Client: The target is a PaaI family thioesterase, and the site is a run of loops beside some strands. It offers leucines, prolines and aromatic rings, mixed with polar backbone groups and an arginine. How does a small binder cover the greasy parts while accommodating the polar ones? I have a 65-residue minibinder to start from.

The target sequence is: MHTPALHPGHAPVPGTDVPEGFEPMQGSGFVPSIGAIYVNRQRRSMGARIAQSHLNPLGFAHGGMLATLIDTSFGMAIKLTTQTEVPPVTVCLNVEYLSPAYPGSWVESTVEIQKIGARLANASCVLKDGERLIAKGNAIFVAAAGAPTSKPDNQ

The starting binder is: SEELEAFKREEKRPLLEYMQERLKAVREKAGDNGTANQKYIIRELEAAIAEAKRQLASGKITFTQ

Consultant: Every structure and binding outcome here is computed, with no measurement behind it. At the start, the binder's first helix runs from target Leu98 and Ser99 across Pro100, Tyr102 and Phe60 to the loop holding Pro57, Leu58 and Gly59. Its second helix also meets that loop, and its tail lies by target Tyr97 and Leu98. Each step edits the working design, meaning the best so far, and is judged against it.

Client: Summarise the binding consequence of P14E.

Consultant: Enhanced binding is predicted, so the edit joins the working design. Binder Glu14 only grazes target Tyr102, as the proline does. Elsewhere, binder Phe63 gains contact with target Ser99 and Pro100, while binder Arg22 loses its hydrogen bond to the backbone of target Pro57. Removing a proline may let the first helix settle better, though that is an inference.

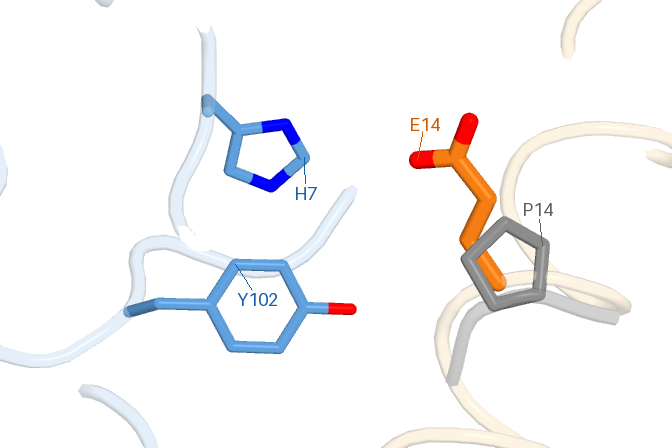
P14E is shown with the old side chain in gray, the new one in orange, and target His7 and Tyr102 in blue. These views use one predicted model apiece and draw its polar contacts as dashes; only those that persist from model to model count as bonds in the text.

Client: What verdict would you give L45K?

Consultant: Strongly unfavourable; predicted binding falls sharply, and Leu45 stays. This leucine in the binder's second helix rests against target Leu58, and with lysine the binder cannot be placed reliably. The likely cost is putting a charge where two hydrocarbon side chains fit together.

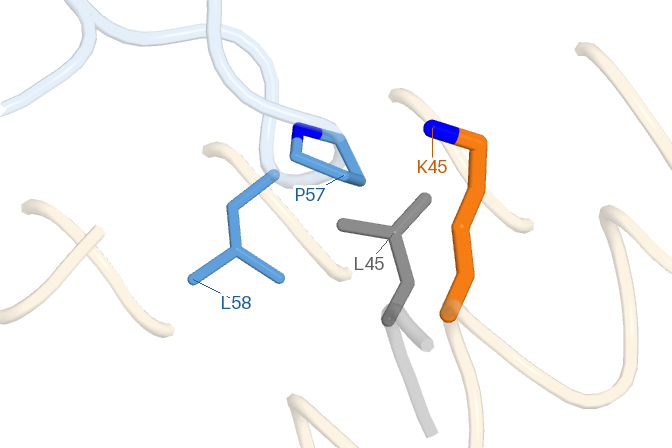
L45K is shown beside target Pro57 and Leu58.

Client: Does I41A impair binding?

Consultant: Yes, modelled binding is impaired, so Ile41 is kept. It sits in the binder's second helix and only brushes target Pro57, yet the alanine variant has no dependable placement. So light a contact hardly explains that. The larger side chain may help support the binder's own fold.

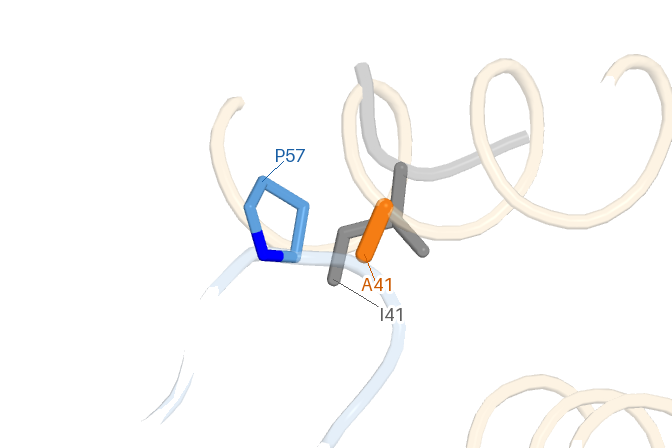
I41A is shown beside target Pro57.

Client: What is the consequence of Y40F?

Consultant: Essentially unaltered binding is predicted, and the working design keeps Tyr40. Either ring at this second-helix position lies against target Pro57, which suggests that the hydroxyl adds little.

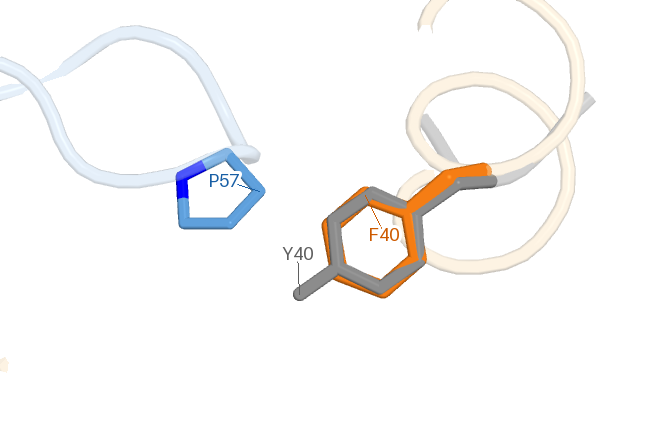
Y40F is shown with target Pro57.

Client: What is your verdict on F7H?

Consultant: Neutral; computed binding is about flat, and Phe7 stays. In the working design, this first-helix residue contacts target Leu98, Ser99 and Leu133, whereas histidine just skims Ser99. The contacts do not explain why that loss costs so little.

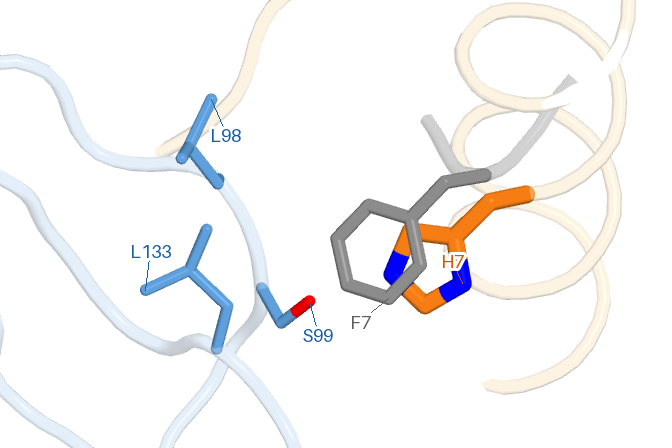
F7H is shown with target Leu98, Ser99 and Leu133.

Client: Does R22E impair binding?

Consultant: Yes, binding is expected to weaken, and the edit is dropped. Arg22, in the binder's first helix, lies along target Leu58 and Gly59 and hydrogen bonds to the Leu58 backbone. Glutamate keeps only a faint touch on Leu58. It is shorter and cannot donate a hydrogen bond to a backbone carbonyl, which probably accounts for the loss.

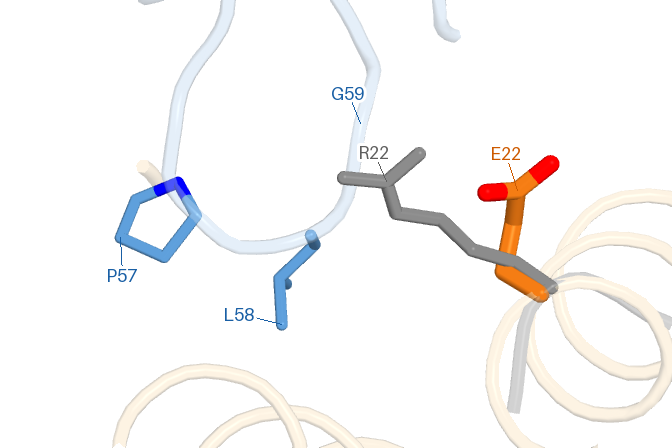
R22E is shown with target Pro57, Leu58 and Gly59.

Client: Sum up what L45F does to binding.

Consultant: Reduced binding is predicted, so Leu45 remains. Phenylalanine still meets target Leu58, but binder Tyr40 loses its contact with target Pro57. I infer that the bulkier ring disturbs the seating of the second helix. Taken with the lysine result, this suggests that shape matters here as well as hydrophobicity.

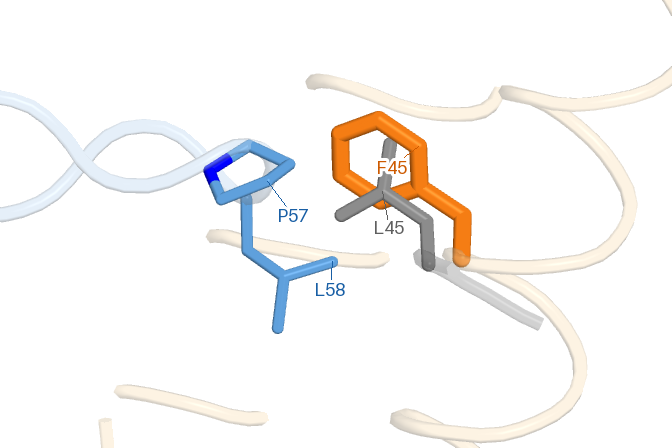
L45F is shown beside target Pro57 and Leu58.

Client: How would you judge E11R?

Consultant: Favourable; predicted binding goes up, and Arg11 joins Glu14 in the working design. Both the old and new residues reach from the first helix to target Ser99. Binder Glu11 also forms a salt bridge with target Arg132, so arginine replaces an attraction with a nearby like charge. However, binder Glu14 now takes up a salt bridge with Arg132. That new pairing may outweigh the repulsion, so the benefit could depend on having Glu14 in place.

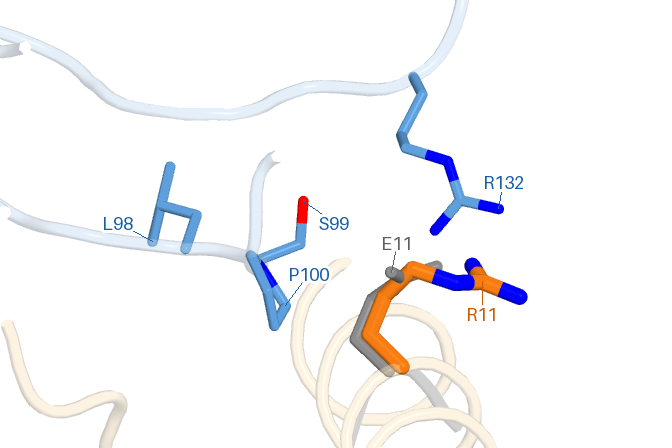
E11R is shown with target Leu98, Ser99, Pro100 and Arg132.

Client: Is binding impaired by F7L?

Consultant: Yes, it is predicted to suffer, and Phe7 is retained. The binder's phenylalanine reaches target Leu98, Ser99 and Leu133, while leucine makes no lasting contact with the target. Since histidine is tolerated in the earlier step, a flat ring may matter more here than greasiness alone.

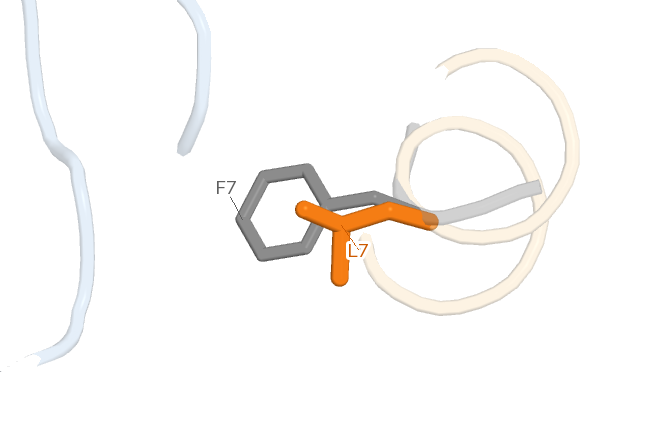
F7L is shown with the old binder laid onto the new pose and no target residue near enough to draw.

Client: Summarise the effect of Q65V.

Consultant: Little change in modelled binding, so Gln65 stays at the end of the binder's tail. In the working design, its backbone hydrogen bonds to target Asn56 and to the backbone of target Gly63. Valine loses those bonds but preserves the packing against target Gly63 and Tyr97. Such bonds at a potentially mobile chain end may be worth little.

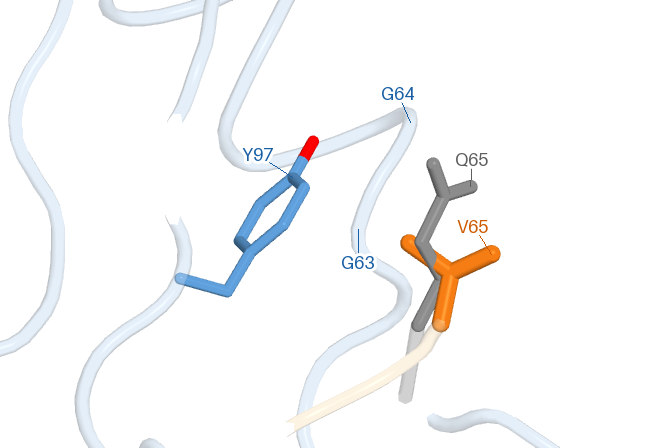
Q65V is shown near target Gly63, Gly64 and Tyr97, with the old binder laid onto the new pose.

Client: What verdict does L15E get?

Consultant: Neutral; expected binding is roughly level, and the edit is not carried forward. Leu15, in the binder's first helix, touches target Phe60, Pro100 and Tyr102. Glutamate still lies against Phe60 and Pro100, and its backbone hydrogen bonds to Tyr102. Binder Tyr18 and Met19 also gain contact with target Phe60. These additions may offset the cost of bringing a charge to a hydrophobic patch.

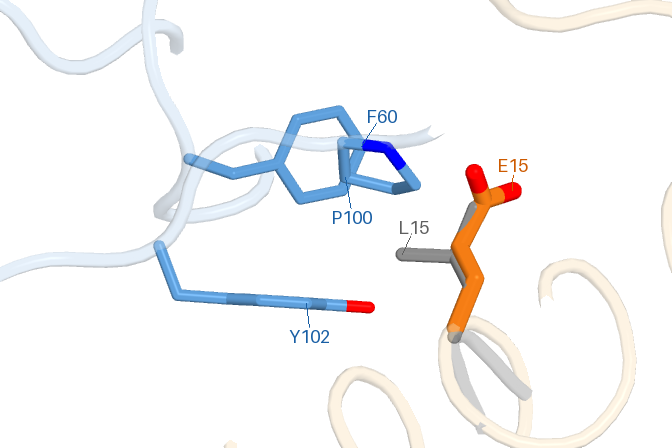
L15E is shown with target Phe60, Pro100 and Tyr102.

Client: Does R22F impair binding?

Consultant: Yes, severely in the prediction, so Arg22 stays. Phenylalanine still contacts target Leu58 and Gly59, but the hydrogen bond to the Leu58 backbone disappears and the binder shifts on the target. Both glutamate and phenylalanine lack arginine's donor groups, which suggests that this bond helps hold the helix in position.

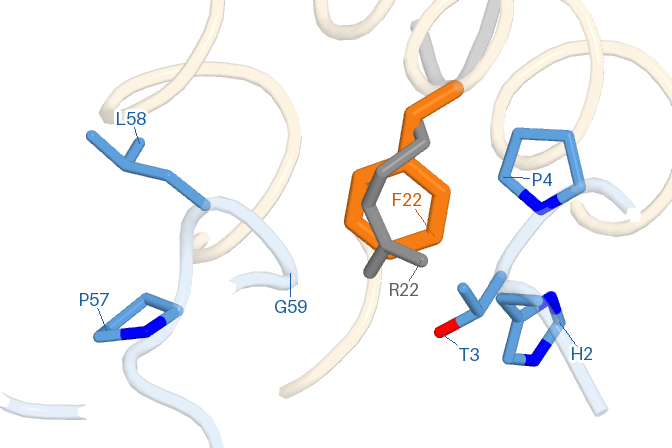
R22F is shown with target Pro57, Leu58 and Gly59, along with His2, Thr3 and Pro4.

Client: What does Y18T mean for binding?

Consultant: Greatly reduced binding is predicted, and the edit is set aside. Tyr18, in the binder's first helix, nestles against target Gly59 and Tyr102 and hydrogen bonds to the Gly59 backbone. With threonine, no trustworthy bound arrangement emerges. It has a hydroxyl too, but is probably too short to reach that backbone or replace the ring's packing.

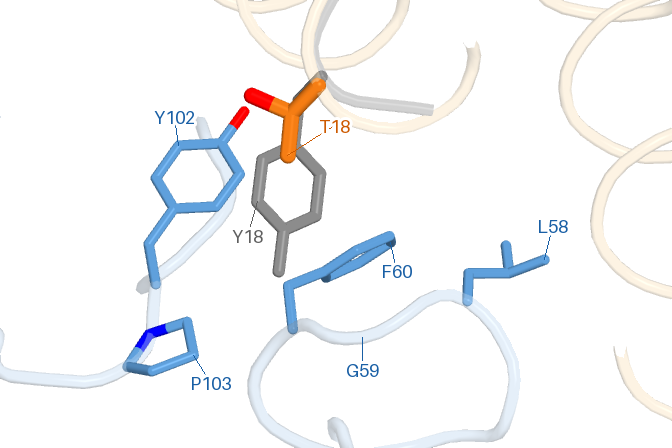
Y18T is shown laid onto the earlier design's pose, near target Leu58, Gly59, Phe60, Tyr102 and Pro103.

Client: And your verdict on Y40L?

Consultant: Unfavourable; computed binding goes down, and the binder keeps Tyr40. Leucine fails to maintain the tyrosine's contact with target Pro57. Aromatic faces often stack well on proline rings, which would explain why phenylalanine can stand in here and leucine cannot.

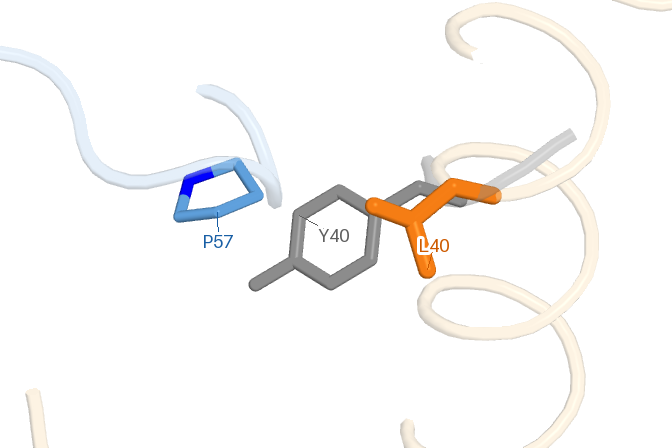
Y40L is shown beside target Pro57.

Client: Does Y18G impair binding?

Consultant: Yes, a large loss is predicted, so Tyr18 remains. Glycine removes both the ring that meets target Gly59 and Tyr102 and the hydroxyl available to the Gly59 backbone, and the binder's placement becomes uncertain. Glycine can also loosen a helix, but the similar result with threonine points to the missing tyrosine as the shared cause.

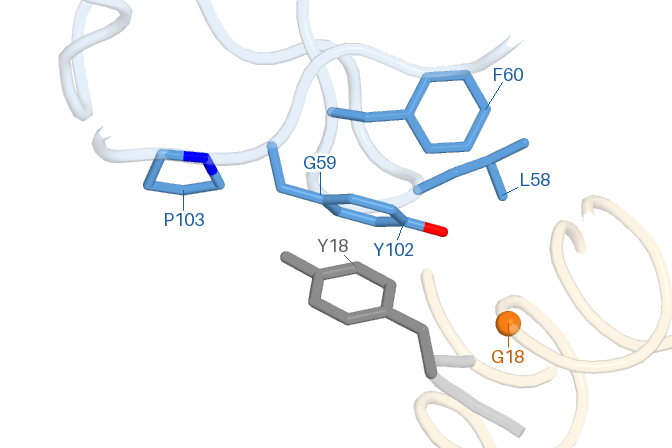
Y18G is shown with target Leu58, Gly59, Phe60, Tyr102 and Pro103.

Client: Summarise the binding consequence of F7Y.

Consultant: Enhanced binding is predicted, and Tyr7 enters the working design. The ring stays against target Leu98 and Leu133, gives up the contact with Ser99, and adds a hydrogen bond to the Leu133 backbone. The gain plausibly comes from the new hydroxyl finding a polar partner beside the hydrophobic contact.

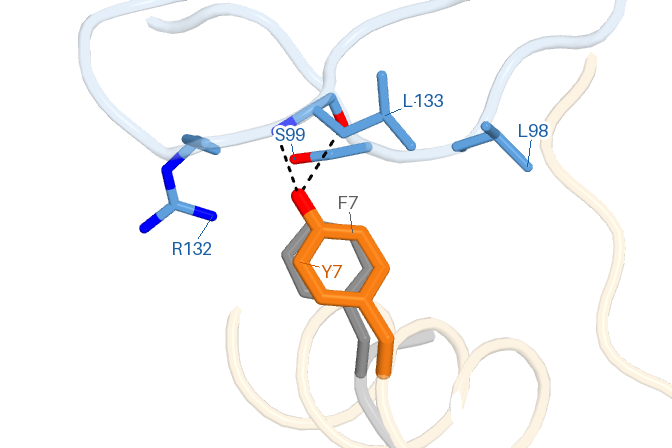
F7Y is shown with target Leu98, Ser99, Arg132 and Leu133.

Client: Which design comes out best overall?

Consultant: The one carrying F7Y/E11R/P14E. Its predicted binding is far better than that of the starting binder, and its interface is modelled with confidence.

Its sequence is: SEELEAYKRERKRELLEYMQERLKAVREKAGDNGTANQKYIIRELEAAIAEAKRQLASGKITFTQ

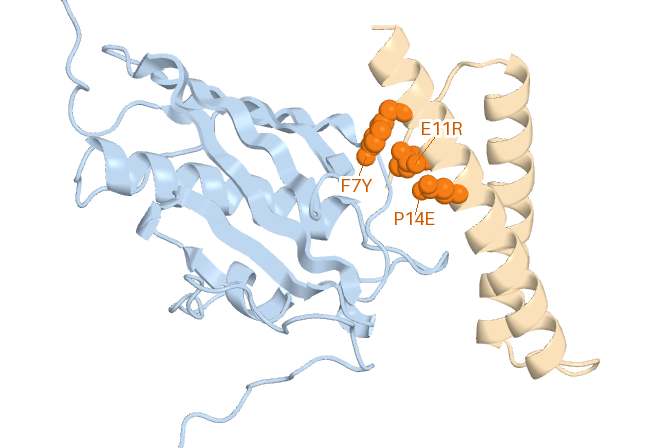
The whole final complex is shown with the target in pale blue, the binder in pale orange and the F7Y/E11R/P14E side chains as orange spheres.

Client: So what does this target want from a binder?

Consultant: The predictions favour side chains that cover nonpolar surface while also hydrogen bonding to the target's backbone. Binder Tyr18 does this at target Gly59, binder Arg22 at target Leu58, and binder Tyr7 at target Leu133. On the binder's second helix, they favour leucine at 45 against target Leu58, an aromatic ring at 40 against target Pro57, and isoleucine over alanine at 41. Near target Arg132, they prefer binder Glu14 as the salt-bridge partner, with Arg11 alongside.

They argue against shrinking binder Tyr18, trading Arg22 for an acid or a plain ring, putting lysine or a bulky ring at 45, and replacing the rings at 7 or 40 with leucine. Binder positions 15 and 65 look more forgiving, though each has only one substitution to judge by. The largest predicted losses come at binder positions 18, 22 and 45, so preserve their fit around target Leu58 and Gly59 first.